# Side-chain choices in a minibinder against a bacterial siderophore-interacting protein

This site on a bacterial siderophore-interacting protein presents two kinds of chemistry side by side. A helical stretch rich in phenylalanine and isoleucine lies near strands and loops where aromatic rings mix with polar groups and charges of both signs. A binder must cover the oily surface while compensating any polar groups it takes away from water.

Target sequence: MSETNSFFKRSIKSIFSIFLTQTKVSKIVRLAENFVLIEMAGTKLKEAKWIPGCKVQVDVGNLTYRTYTPISVDKEEGKLSFLCYNRKEGPASTWIHSLKVGDPCEVFGPRESLDFSNLEGDAILFGDETSFGIAKVLQNNVKKKSYTFLELNSAEVGKEVLGHLGLTDHRMMERSLDGSHLQTMAKEMFDLISEIPDPKIFLTGRASSIQQVRAYLKDSGIPTNRLKVRSYWADGKKGLD

Starting minibinder, 67 residues: KVPLSPEMLAEFRRLSILYGRYDKAGNLDKAAEVAREQKKIVMQLKSGDDAQDLFREFIAIFREEQK

All structures and binding effects described here are computed, and would need experiments to confirm them. Each candidate is a mutation of the parent, meaning the best design so far, and only improvements are carried forward.

Candidate 1. If the binder takes on F62M, its engagement with the target will likely be preserved. Position 62, in the binder's third helix, rests against target F8 with either side chain. Flexible, nonpolar methionine appears to be an adequate substitute for the ring.

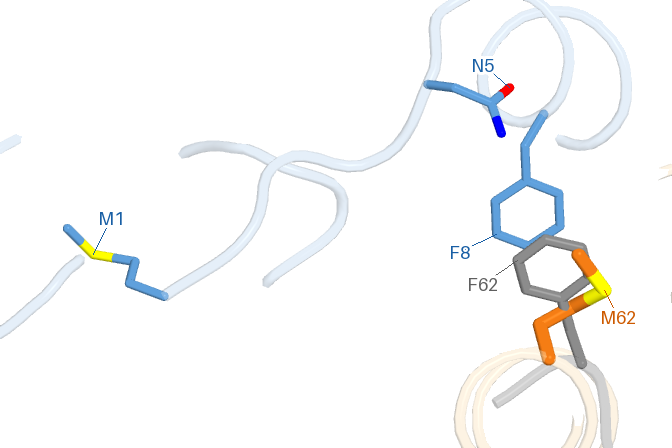
F62M near target M1, N5 and F8, with the old side chain gray, the new one orange and target residues blue. Dashes in these pictures mark polar contacts in a single prediction; a bond that most other predictions lack is treated as absent in the text.

Candidate 2. Compared with the parent, the binder carrying M43W shows essentially no change in predicted affinity. In the second helix, tryptophan keeps methionine's contact with target I18 and adds a hydrogen bond to the backbone of target I15, without evident benefit.

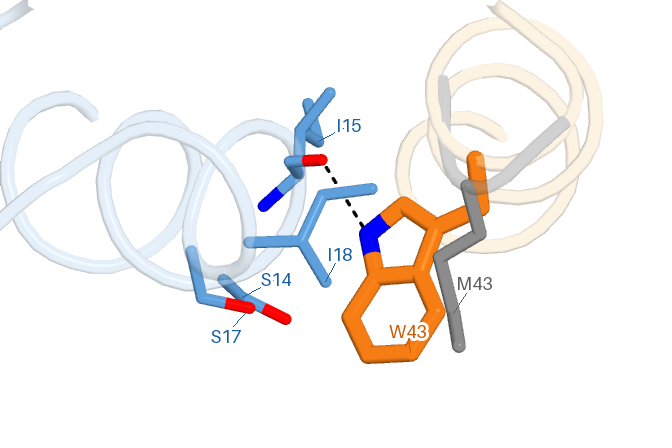
M43W beside target S14, I15, S17 and I18.

Candidate 3. For K39W, the affinity prediction is a steep decline from the parent. This second-helix lysine lies against target S14 and I15, whereas tryptophan keeps only I15. Binder A35 and L45 lose their packing, and binder D49 loses its hydrogen bond to the target E112 backbone, although binder D53 gains a salt bridge to target R111. Such scattered changes suggest that the bulky indole shifts how the binder sits.

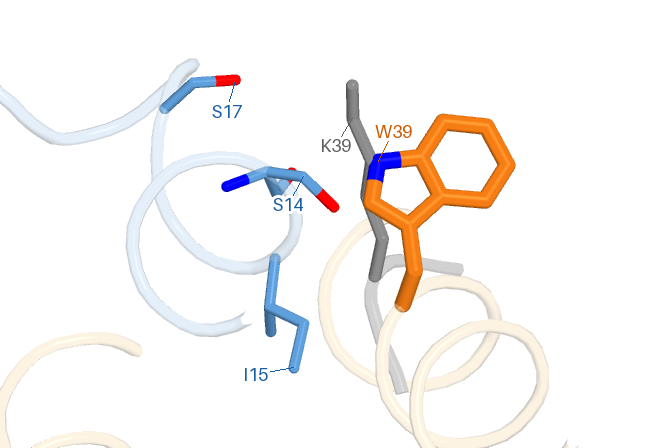
K39W beside target S14, I15 and S17.

Candidate 4. With Y19N, engagement will likely be preserved. The first-helix tyrosine touches target F7, F8 and S11 and hydrogen-bonds to the serine, while the shorter asparagine makes no lasting contact. The bond from binder D49 to the target E112 backbone also disappears. The contacts do not explain why these losses are tolerated.

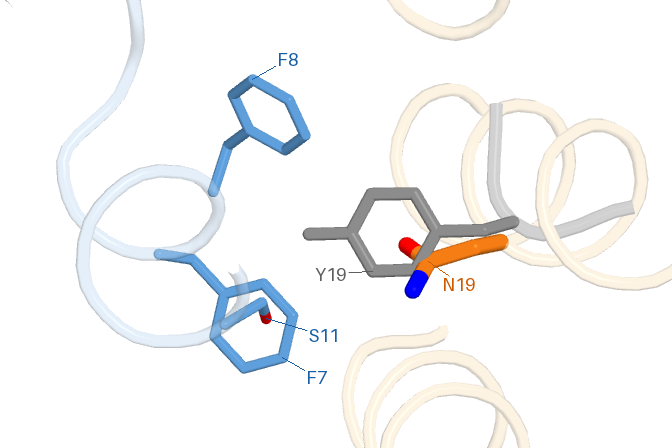
Y19N near target F7, F8 and S11.

Candidate 5. Relative to the parent, the binder carrying D49N gains predicted affinity. The third-helix aspartate forms a salt bridge with target R111, but also sits close to the negative charge of target E112. Neutral asparagine packs against and hydrogen-bonds to R111 while keeping the bond to the E112 backbone. Relief of repulsion probably outweighs the lost salt bridge. D49N is carried forward.

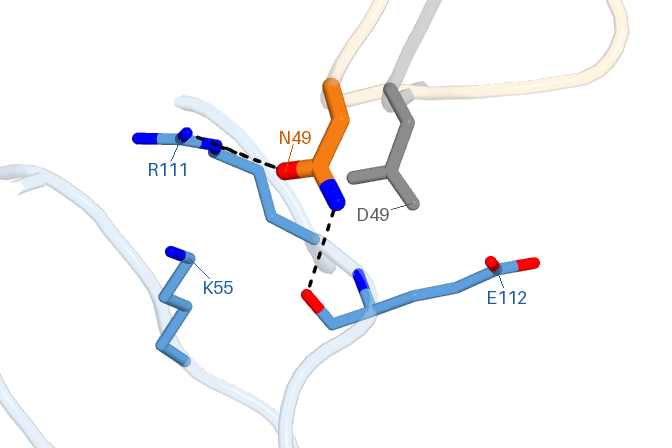
D49N among target K55, R111 and E112.

Candidate 6. For K39Q, computed affinity stays near that of the parent. Glutamine retains lysine's packing against target S14 and I15, and adds hydrogen bonds to the S14 backbone and to target S17. These may merely replace bonds otherwise made with water.

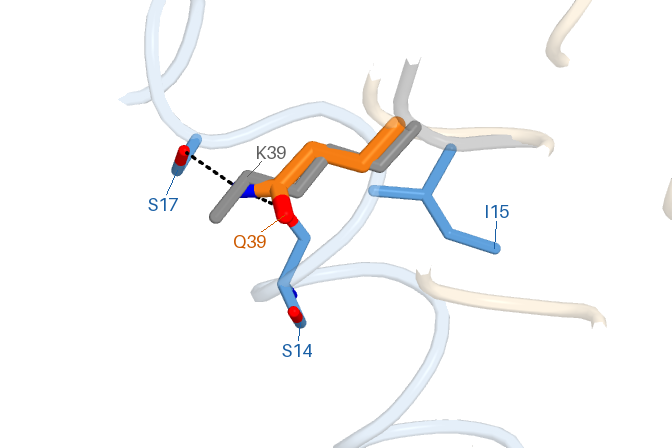
K39Q beside target S14, I15 and S17.

Candidate 7. If the binder takes on A35G, binding is expected to hold. Without the methyl group, this second-helix position only grazes target I15, and binder V42 also loses contact with that isoleucine. Neither contact seems essential.

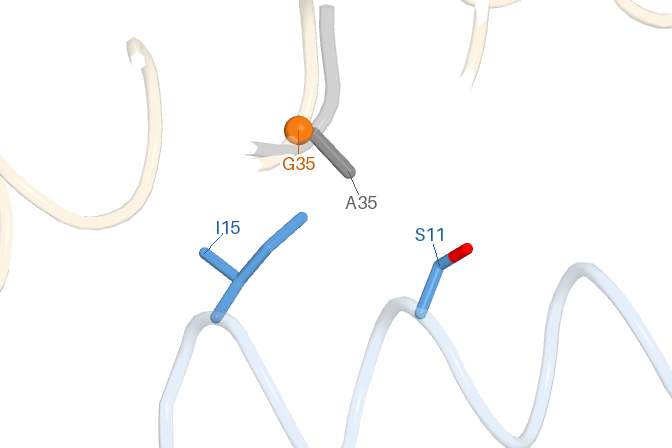
A35G near target S11 and I15.

Candidate 8. Compared with the parent, the F55L binder shows a gain in modelled affinity. Leucine keeps the contacts that this third-helix phenylalanine makes with target I12, F16 and Y65, and reaches target F108 too. Binder I59 now meets Y65, and binder R63 hydrogen-bonds to the backbone of target N62. The smaller, branched side chain may let the helix settle more snugly. F55L joins D49N in the parent.

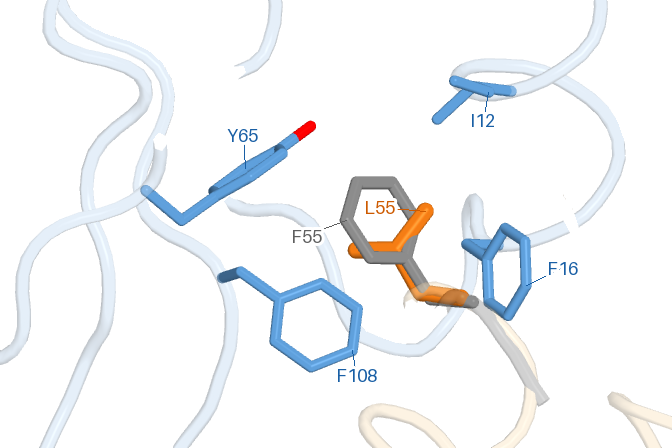
F55L among target I12, F16, Y65 and F108.

Candidate 9. For S47V, predicted affinity falls below the parent's. The serine, in the loop before the binder's third helix, hydrogen-bonds to target E112; valine has no hydroxyl and simply rests against it. Binder N49 also loses its hydrogen bond to target R111. New contacts, from binder Q52 to R111 and binder F62 to target N5, apparently cannot offset the disturbed polar network.

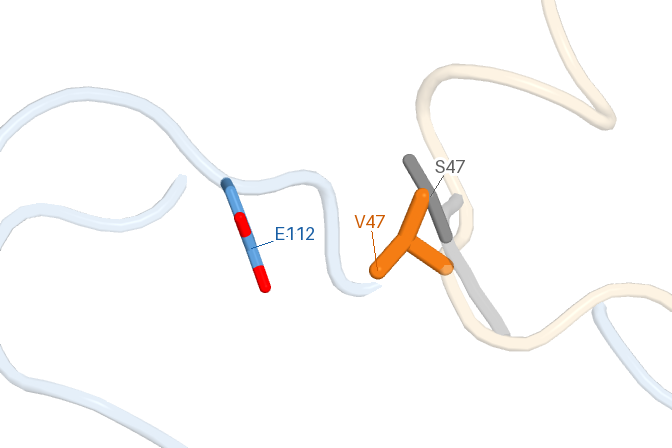
S47V beside target E112.

Candidate 10. With F62I, engagement will likely be maintained. Isoleucine takes over the ring's contact with target F8, as methionine does, suggesting that several nonpolar shapes serve here.

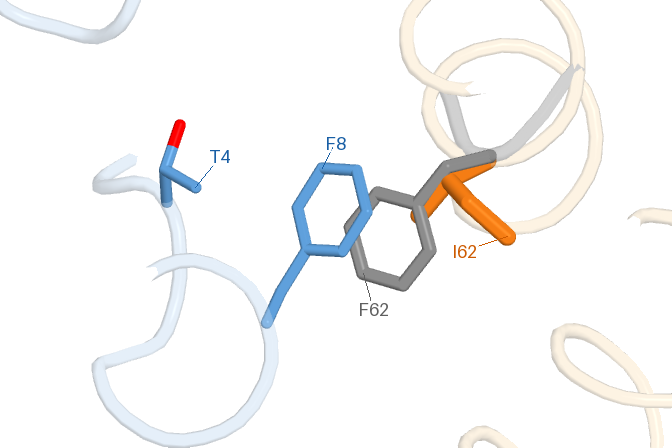
F62I near target T4 and F8.

Candidate 11. Against the parent, the Y19L binder shows no appreciable change in computed affinity. Leucine only brushes target F7 and S11, giving up tyrosine's hydrogen bond and its contact with target F8. Together with Y19N, this implies that the tyrosine contributes little overall.

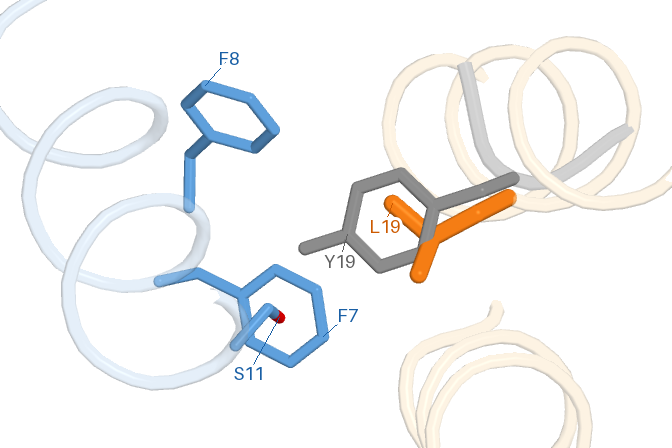
Y19L near target F7, F8 and S11.

Candidate 12. For Q52W, the affinity prediction is an improvement over the parent. The third-helix glutamine lies against target Q57, F108 and R111, and tryptophan adds target Y65 to these. Its broad indole plausibly suits a patch formed by aromatic rings and an arginine. Binder R56 also no longer sits close to the like charge of R111, which may help. Q52W is retained with D49N and F55L.

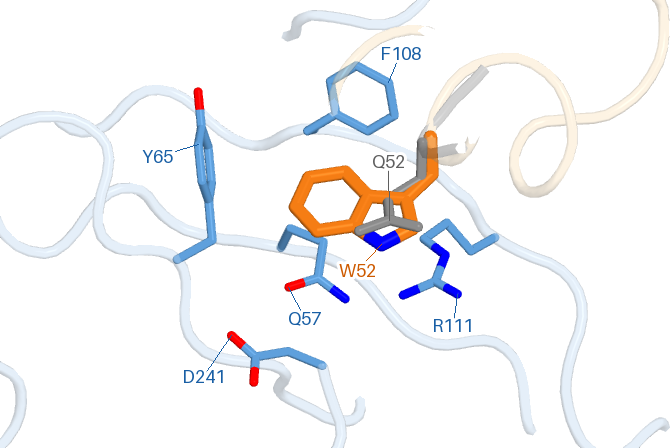
Q52W among target Q57, Y65, F108, R111 and D241.

Candidate 13. If the binder takes on L45G, engagement will likely be preserved. Removing this loop side chain leaves little contact with target F19, and binder V42 parts from target I15. A new salt bridge between binder R56 and target D241 may compensate, or the lost packing may matter little.

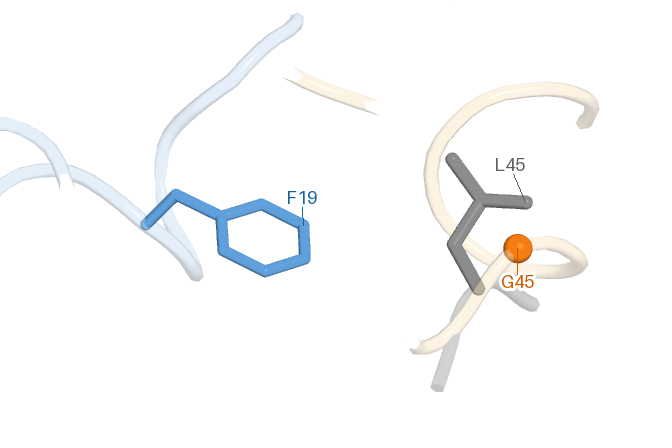
L45G beside target F19.

Candidate 14. Compared with the current parent, M43W again leaves predicted affinity about the same. As before, tryptophan keeps the contact with target I18 and bonds to the target I15 backbone. The mutations accumulated in the third helix uncover no advantage for it.

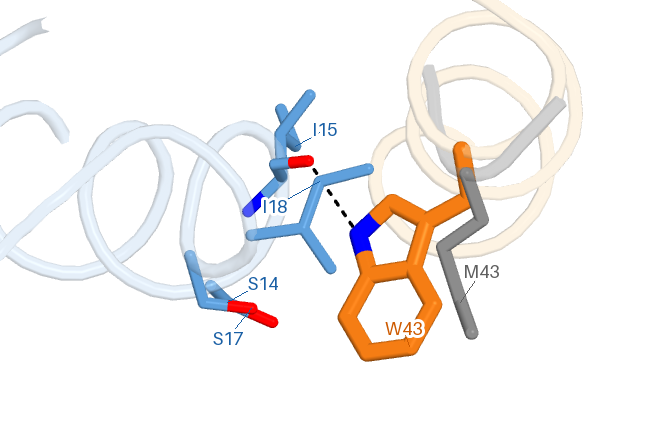
M43W near target S14, I15, S17 and I18.

Candidate 15. For K39F, modelled affinity shows no real departure from the parent. Phenylalanine keeps target I15 and loses S14, while binder N49 gains packing against target R111, and binder W52 and R56 reach target D241. K39W also loses S14, so that loss alone is unlikely to explain its decline. Tryptophan's greater size is a more plausible cause, although the parents differ.

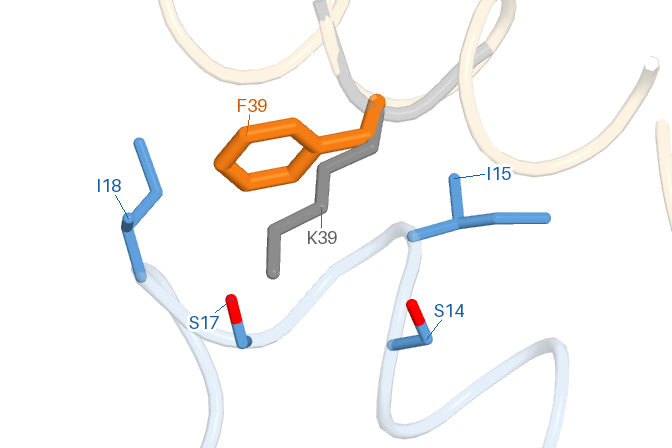
K39F beside target S14, I15, S17 and I18.

Candidate 16. With W52E, engagement will likely be severely impaired. Glutamate forms a hydrogen bond to target Q57 and a salt bridge to target R111, but abandons tryptophan's packing against target Y65 and F108. Hydrogen bonds from binder S47 to target E112, and from binder N49 to R111 and E112, are lost as well. The new charge pair seems a poor exchange for the aromatic packing and neighbouring bonds.

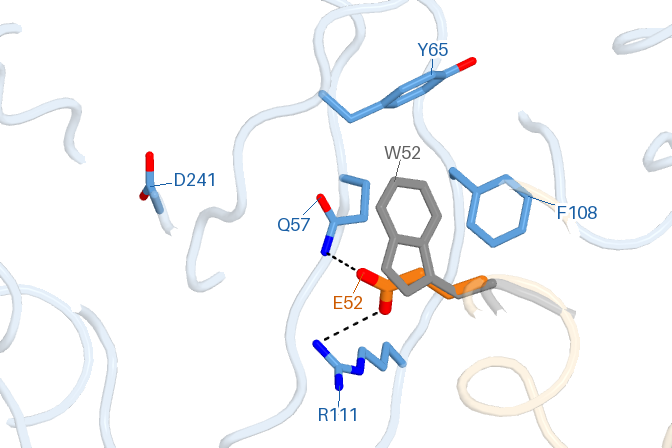
W52E among target Q57, Y65, F108, R111 and D241.

Candidate 17. Relative to the parent, the L45F binder shows little change in expected affinity. Phenylalanine meets target F19 just as leucine does. Since glycine is also tolerated, size seems unimportant at this loop position.

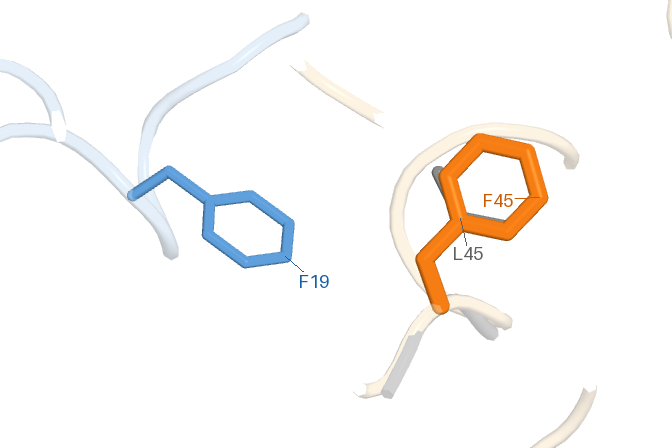
L45F beside target F19.

Candidate 18. For A35G, now made in the current parent, predicted affinity again holds level. Glycine gives up most of alanine's contact with target I15, supporting the inference that this methyl group is dispensable.

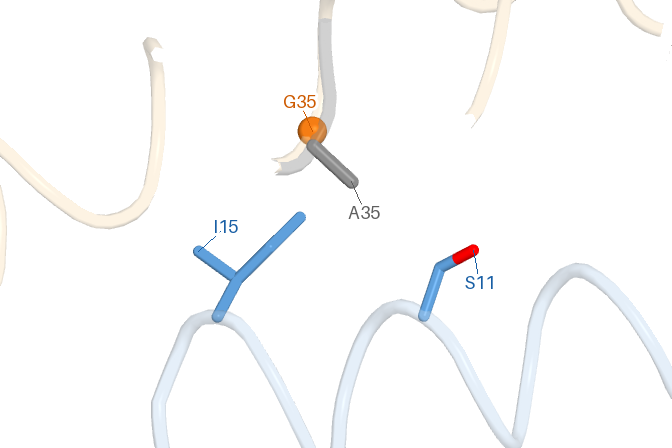
A35G beside target S11 and I15.

The best design overall is candidate 12, which carries D49N, Q52W and F55L. It is predicted to bind far better than the starting design, and its interface is modelled with confidence.

Final sequence: KVPLSPEMLAEFRRLSILYGRYDKAGNLDKAAEVAREQKKIVMQLKSGNDAWDLLREFIAIFREEQK

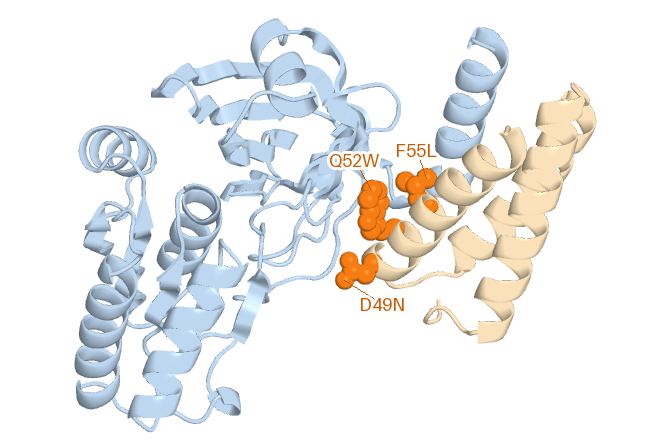
The final complex, with the target pale blue, the binder pale orange and the side chains that differ from the start shown as orange spheres.

Against this target, the predictions favor an interface centered on the binder's third helix and the loop before it. They prefer a broad aromatic at position 52, against target Y65, F108 and R111, and leucine over phenylalanine at 55, among target I12, F16, Y65 and F108. Near target R111 and E112, they favor neutral hydrogen-bonding side chains: serine at binder position 47 and asparagine at 49. Binder F12, V42, A51, L54, F58 and I59 supply further nonpolar contacts, though no candidate tests them.

Binder positions 19, 35, 43, 45 and 62 tolerate the substitutions tried without gaining from them, and 39 accepts lysine, glutamine or phenylalanine. The predictions argue against tryptophan at 39, valine in place of the hydroxyl-bearing serine at 47, and acidic side chains at 49 or 52, even when these form a salt bridge with target R111.